# Nanobody side chains at the surface of a DUF4142 protein

The target is a DUF4142 domain-containing protein from Ferruginibacter sp.

Target sequence: MLTNATEINLEEIKLGKLAQQKGKLTVVKKLAEMMEDDYSKSMISLTALAREKSITIPNSLNHASEADYKELNNVPVSNFDLKYCDMMVNGHKVAIAMFEKDSTELNNPDIKQWAIATLPTLRKHLAHSILARAACEKIK

Starting nanobody, numbered sequentially like the target: QVQLVESGGGLVQVGGSLRLSCVVSGSIGINYHIGWYRQAPGKRREMVADIRRRSGINYAGSVKGRFTISRDNAKKTSYLQMNNVKPEDTGVYYCRLTSNGDYWGQGTQVTVSS

Predicted structure:
Amino acid sequence: MLTNATEINLEEIKLGKLAQQKGKLTVVKKLAEMMEDDYSKSMISLTALAREKSITIPNSLNHASEADYKELNNVPVSNFDLKYCDMMVNGHKVAIAMFEKDSTELNNPDIKQWAIATLPTLRKHLAHSILARAACEKIK
Amino acid sequence: QVQLVESGGGLVQVGGSLRLSCVVSGSIGINYHIGWYRQAPGKRREMVADIRRRSGINYAGSVKGRFTISRDNAKKTSYLQMNNVKPEDTGVYYCRLTSNGDYWGQGTQVTVSS
Repeated sequence: MLTNATEINLEEIKLGKLAQQKGKLTVVKKLAEMMEDDYSKSMISLTALAREKSITIPNSLNHASEADYKELNNVPVSNFDLKYCDMMVNGHKVAIAMFEKDSTELNNPDIKQWAIATLPTLRKHLAHSILARAACEKIK
Repeated sequence: QVQLVESGGGLVQVGGSLRLSCVVSGSIGINYHIGWYRQAPGKRREMVADIRRRSGINYAGSVKGRFTISRDNAKKTSYLQMNNVKPEDTGVYYCRLTSNGDYWGQGTQVTVSS
């Protein structure tokens, strides 16, 4: 569903911008930059597909995404890097499960192919997030 | 419209177990928080446990180790398994979902007796 993907993209861009600003470790800042860059590119293609299919998509964070942003923004500085990485790991596991389901169950071939094409990027994000989280756990 | 219906409340003896259920109806996206709150008479409503897409499972300190929250996405249902219950666990238990809005169930009464 393009609405779900849009909500994911909008949240990931906003969290990525925050982590570039507040992150301390180089590996976390690089992870956040990758998230913002990749989801901004994905947003362009997703918007084009939604327009082609005459599907209305959100243009702002929903209530849960605003809460996620506030939760990260309010974390003490000493815990910020680990919290961001943990949020990235947990969020990407859920997103991958959704896109794997969509890649096999959707009837619309263009949306199905978009989901298939997006999965490698999500898996890359998860792998990098896990590595960054491990780096945070070794350092206070 | 999003609606939440709790069930499974009732009378339980100290040290006993009870399982609460919350069935969600309506359309909710992927990015949501779902959890359980409780309110004892004369007290403020307090968080018991929740599941957040990005932060995982969280518990209030007073129930940690005794209660377990879970969900079944296929059934659109959240569960609160209450074990080793104590008198202070008595109250009305509410299901809460936050997504594009903030939604509450009507509550289910849990009464712990000696």

Every structure and effect described here comes from computational prediction, and none has been measured.

## The CDR2 and CDR3 loops

Binder S55, in CDR2, hydrogen-bonds to target E71 and K83. If S55A goes into the binder, is the complex more or less stable?

Prediction: Less stable. No reliable binding arrangement emerges. Alanine lacks the hydroxyl, which suggests that serine's hydrogen bonding helps seat this loop.

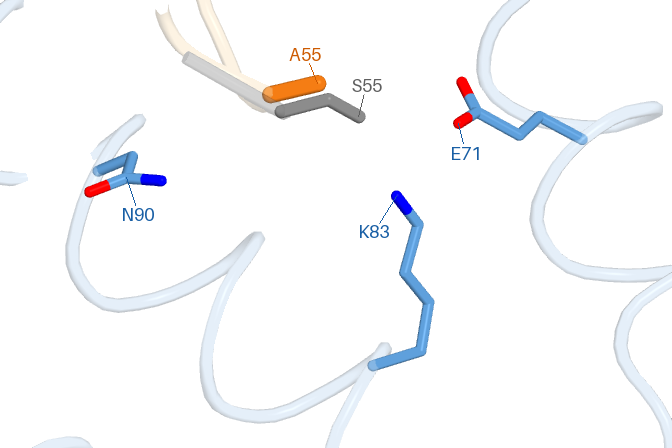
S55A beside target E71, K83 and N90, with the old side chain gray, the new one orange and target residues blue. Only one of the repeated predictions is pictured each time, with dashes for its possible hydrogen bonds; the description keeps to bonds found in a majority of the models.

In CDR3, binder S99 makes backbone-to-backbone hydrogen bonds with target H63 and A64. Is the S99A candidate likely to gain or lose affinity?

Prediction: Likely neither. Alanine keeps the backbone pairing, so the hydroxyl appears dispensable. The parent sequence retains serine.

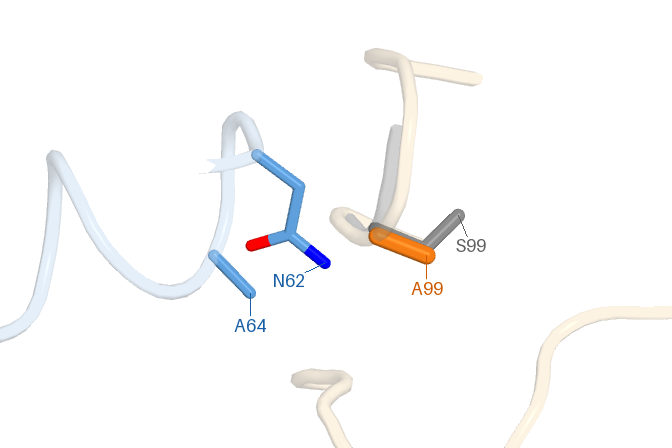
S99A beside target N62 and A64.

Next door, binder N100 only grazes target N62 and H63. Does N100S raise, lower or preserve binding?

Prediction: Preserves it. Serine brushes the same residues, and another small polar group seems to serve equally well. The change is not carried forward.

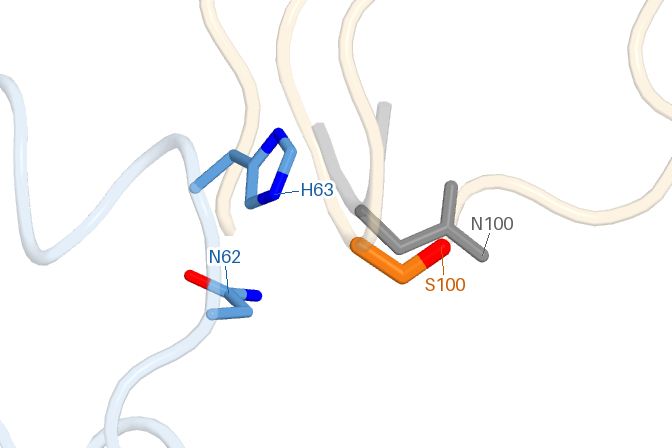
N100S beside target N62 and H63.

S99K puts a long, positive side chain where the binder's backbone pairs with target H63 and A64. Is binding tightened or loosened?

Prediction: Loosened, by the look of it. The candidate cannot be placed on the target with confidence. Since alanine is tolerated, lysine's length or charge is the probable cause.

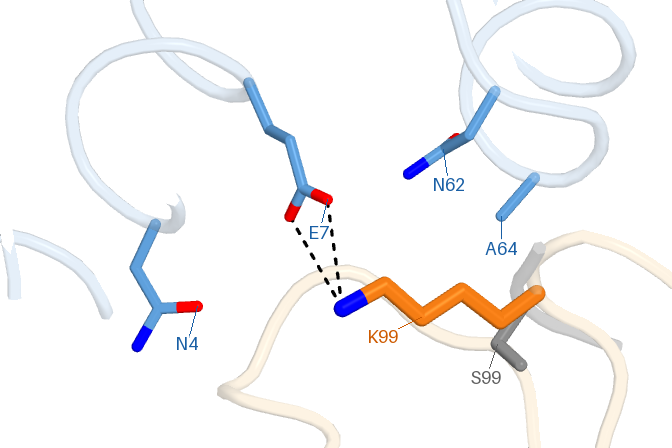
S99K beside target N4, E7, N62 and A64.

Binder G56, in CDR2, makes only glancing contact with target N90. What does G56S do to affinity?

Prediction: Affinity decreases, and the binding arrangement becomes uncertain. Glycine allows backbone angles that other residues resist, and the loop may depend on that freedom.

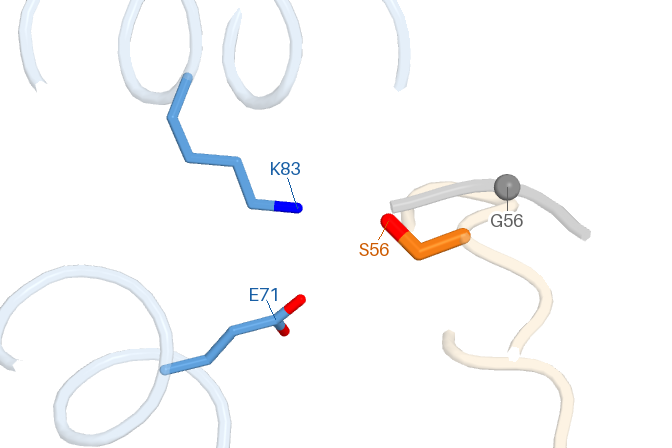
G56S beside target E71 and K83.

## CDR1 and the neighboring loops

Binder Y32, in CDR1, lightly brushes target A64. Would Y32N hurt how the binder sticks?

Prediction: No, it should help, and Y32N enters the parent sequence. The asparagine has no lasting target contact, but the nanobody shifts. Binder H33 gains a hydrogen bond to the backbone of target A64, and binder R53 reaches target A64 and S65, while binder I30 leaves target N4 and I8. The benefit is probably indirect, with the loss of the ring letting neighbors resettle.

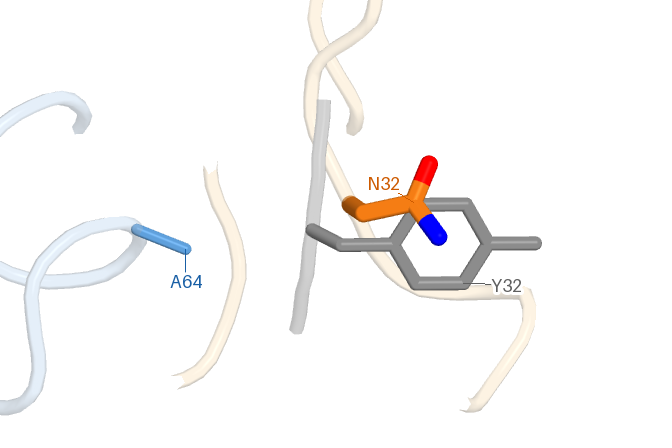
Y32N beside target A64.

In this new parent, binder N100 hydrogen-bonds to target N62. Does N100Y make the complex more or less stable?

Prediction: Much less stable, with no dependable arrangement of the two chains. Serine was tolerated here earlier, so the ring's bulk is a likelier culprit than the loss of the amide.

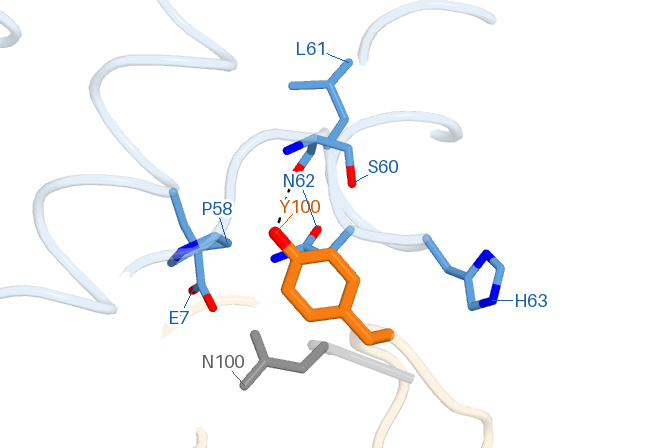
N100Y beside target E7, N62 and H63.

Binder R52, in CDR2, forms a salt bridge with target E71. Is the R52K candidate likely to gain or lose affinity?

Prediction: Likely to lose it. Lysine keeps the bridge, but the contacts that binder H33 and R53 gained with Y32N disappear, and binder I30 returns to target N4 and I8. Charge alone seems insufficient, and arginine's reach or shape may matter.

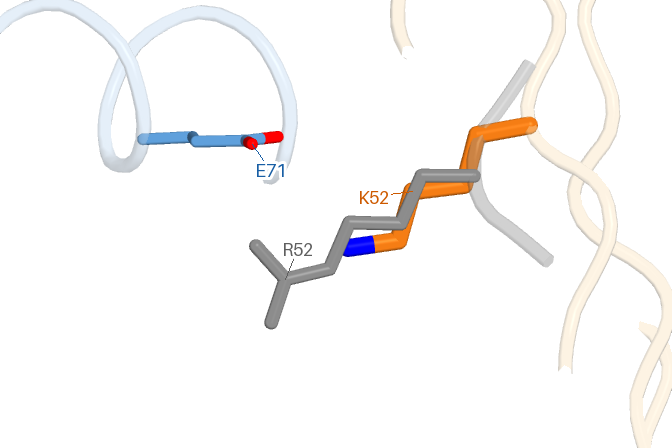
R52K beside target E71.

S99R brings arginine to the binder position whose backbone bonds to target H63 and A64. Does it raise, lower or preserve binding?

Prediction: Lowers it sharply. The backbone bonds survive, and arginine adds a hydrogen bond to target N4 and a salt bridge with target E7. However, the nanobody moves, and binder R53 loses its hold on target E11, A64 and S65. Together with the lysine result, this suggests that a long, charged side chain disturbs the wider fit.

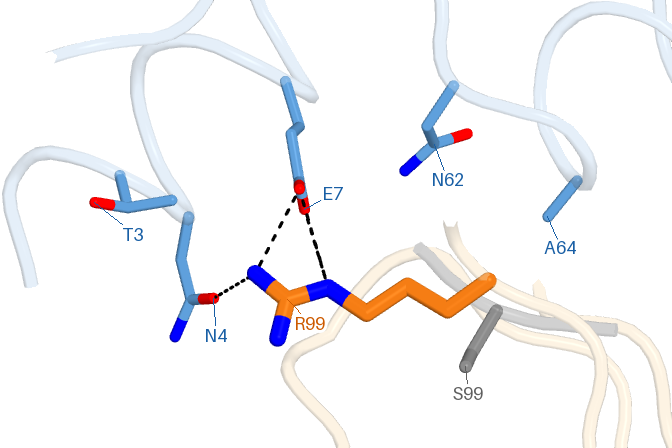
S99R beside target N4, E7, N62 and A64.

N100W replaces the binder asparagine that hydrogen-bonds to target N62 with tryptophan. Is binding tightened or loosened?

Prediction: Greatly loosened, by the look of it. As with tyrosine, no trustworthy complex forms, which supports the inference that large rings do not fit here.

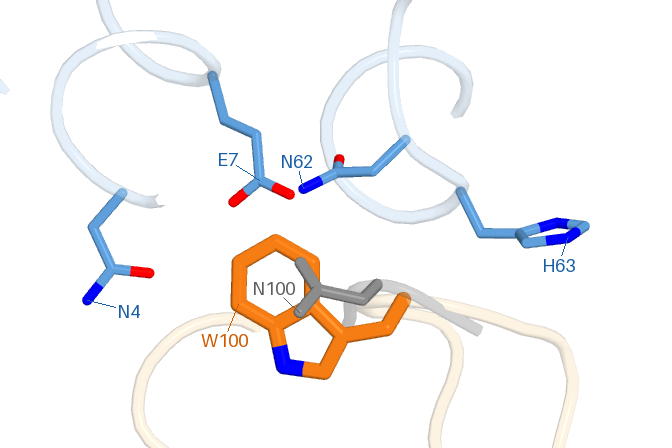
N100W, laid onto the parent's pose, beside target N4, E7, N62 and H63.

## CDR2 against the target helices

Binder R53 forms salt bridges with target E11 and D68, hydrogen-bonds to target S65 and rests against target A64. How does R53K affect affinity?

Prediction: Affinity decreases. Lysine gives up that network and lies against target V94. It may be a poor compromise, bringing an unpaired charge to a nonpolar spot.

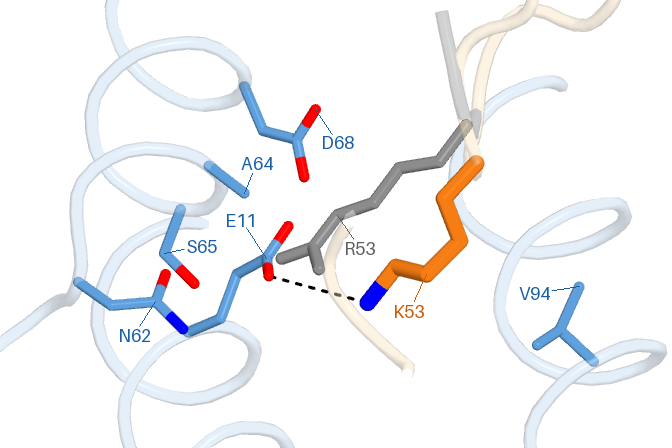
R53K beside target E11, A64, S65, D68 and V94.

Binder S55 now hydrogen-bonds to target E71. Would S55T hurt how the binder sticks?

Prediction: Yes, it is expected to hurt. Threonine loses that bond and only skims target E71, K83, M87 and N90. Its extra methyl group may keep the hydroxyl from lining up.

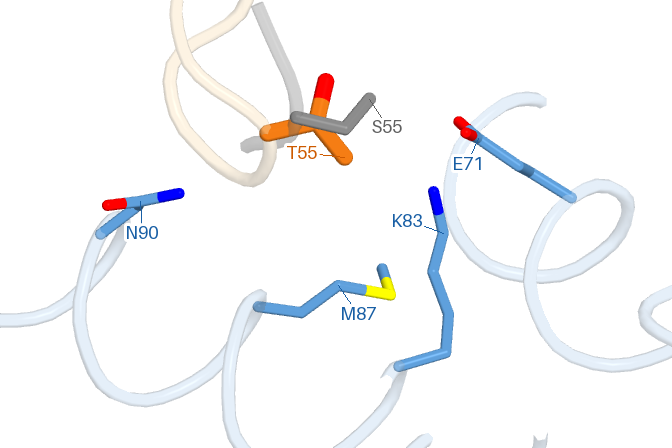
S55T beside target E71, K83, M87 and N90.

Binder R54 forms salt bridges with target E11, E12 and D68, and both leans on and hydrogen-bonds to target M87. With R54F, is the complex more or less stable?

Prediction: More stable, and R54F joins Y32N in the parent sequence. The ring nestles among target E11, E12, L15, M87, M88 and G91, and the backbone bond to target N90 remains. The nanobody shifts, bringing binder R52 against target A64, A67 and D68, while binder H33 loses hydrogen bonds. Despite the surrounding acids, this pocket has a greasy lining, and covering it apparently outweighs the salt bridges.

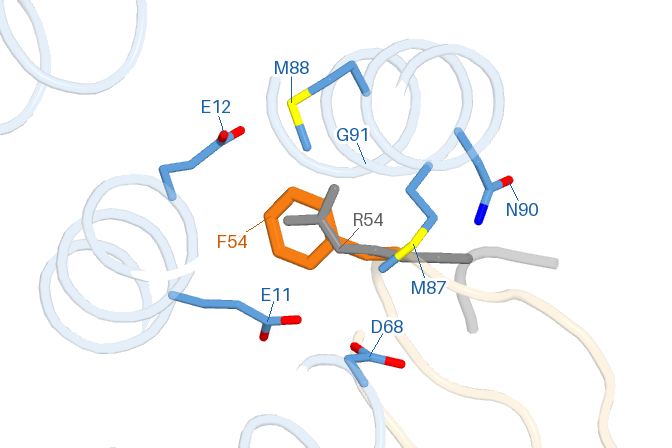
R54F beside target E11, E12, D68, M87, M88 and G91.

G56L puts leucine in place of the binder glycine that skims target N90. Is this candidate likely to gain or lose affinity?

Prediction: Likely to lose a great deal. Leucine scarcely reaches target K83 and M87, and the nanobody repositions, pulling binder R52 off target A64, A67 and D68. Serine also fared worse, so the loop probably needs glycine's flexibility or small size.

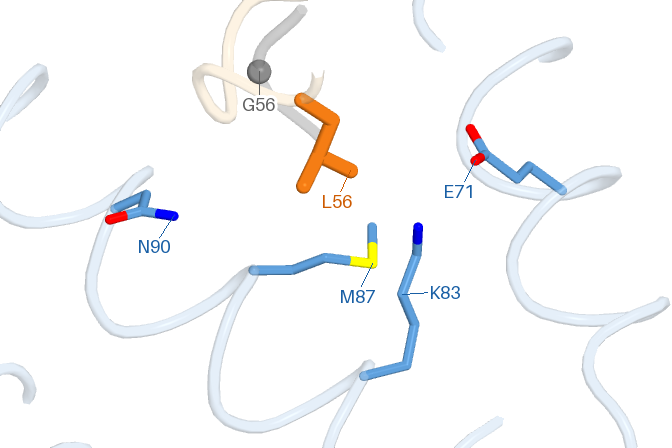
G56L beside target E71, K83, M87 and N90.

## Around target H63 and the CDR2 site

Binder R96, in CDR3, lies against target H63 and hydrogen-bonds to it. Does R96I raise, lower or preserve binding?

Prediction: Lowers it. Isoleucine makes no persistent target contact, and hydrogen bonds from binder T98 to target N62 and from binder S99 to target E7 vanish. Arginine's long polar reach plausibly steadies CDR3 in this parent.

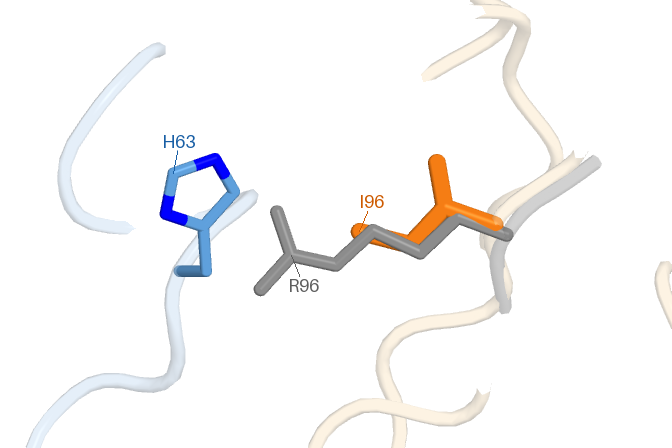
R96I beside target H63.

In the current parent, binder S55 hydrogen-bonds to target D68. With S55H, is binding tightened or loosened?

Prediction: Loosened considerably, it seems. Histidine bonds to target K83 instead, and the nanobody shifts, costing binder R52 its packing against target A64, A67 and D68. Alongside the alanine and threonine results, this points to a need for both a hydroxyl and a compact shape.

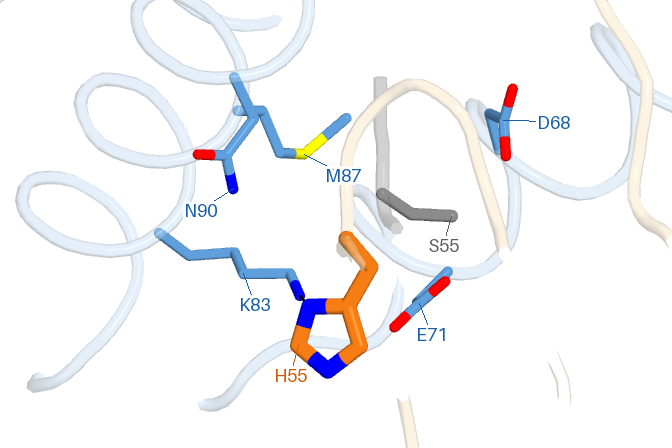
S55H beside target D68, E71, K83, M87 and N90.

Binder R53 now makes a salt bridge with target E7, contacts target I8 and V94, and bonds through its backbone to target N90. What does R53I do to affinity?

Prediction: Affinity increases, and R53I is carried forward. Isoleucine keeps only the contact with target V94. Lysine reached that valine in an earlier parent and fared worse, so an uncharged, nonpolar partner probably suits it better, though the contacts alone do not explain the gain.

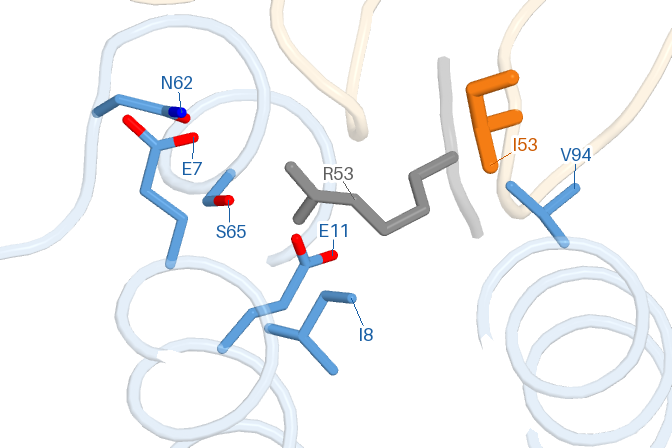
R53I beside target E7, I8, E11 and V94.

Binder F54 sits among target E11, E12, L15, D68, M87, M88 and G91. Would F54L hurt how the binder sticks?

Prediction: No, likely no real effect. Leucine touches less of the pocket but keeps target D68, M87 and the backbone bond to target N90. Hydrophobic character may matter more than the ring itself. The parent sequence retains phenylalanine.

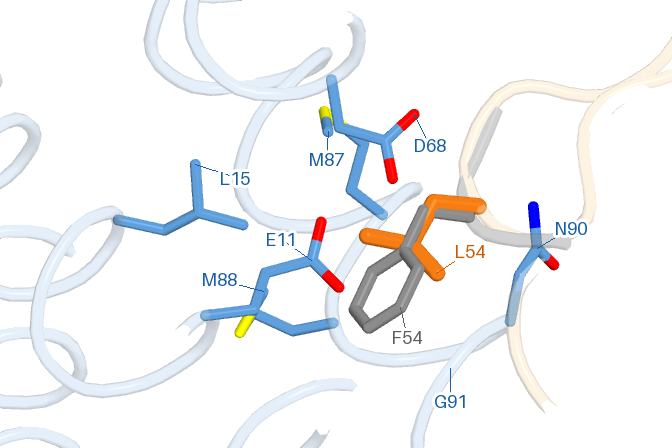
F54L beside target L15, D68, M87, M88 and N90.

## The interface as a whole

The best design carries Y32N/R53I/R54F. It is predicted to bind far better than the starting nanobody, and its interface is modelled with confidence.

Final sequence: QVQLVESGGGLVQVGGSLRLSCVVSGSIGINNHIGWYRQAPGKRREMVADIRIFSGINYAGSVKGRFTISRDNAKKTSYLQMNNVKPEDTGVYYCRLTSNGDYWGQGTQVTVSS

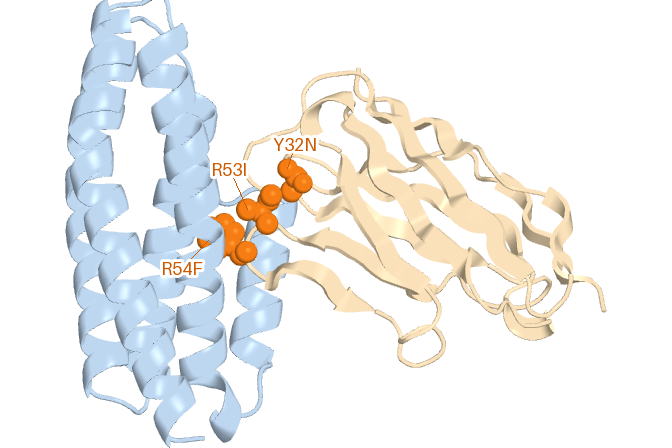
The final complex, with the target pale blue, the binder pale orange and side chains that differ from the start as orange spheres.

The predictions favor a hydrophobic center in CDR2: phenylalanine or leucine at binder position 54, against target M87, and isoleucine at 53, against target V94. Around it they favor binder R52 and S55, both bonding to target E71, and glycine at 56.

In CDR1, asparagine is preferred to tyrosine at binder position 32. The final model also has binder I30 against target N4, I8, V94 and M98, with binder N31 and H33 hydrogen-bonding around target E11, A64, S65 and D68, although these positions were never varied. In CDR3, the predictions favor keeping R96, serine or alanine at 99 for backbone pairing with target H63 and A64, and a small polar residue at 100.

They disfavor lysine at binder positions 52 and 53, long positive side chains at 99, large rings at 100, and every replacement tried at 55, 56 and 96. Although this face of the target is rich in acids, the models reward a close fit on its nonpolar patches more than additional salt bridges.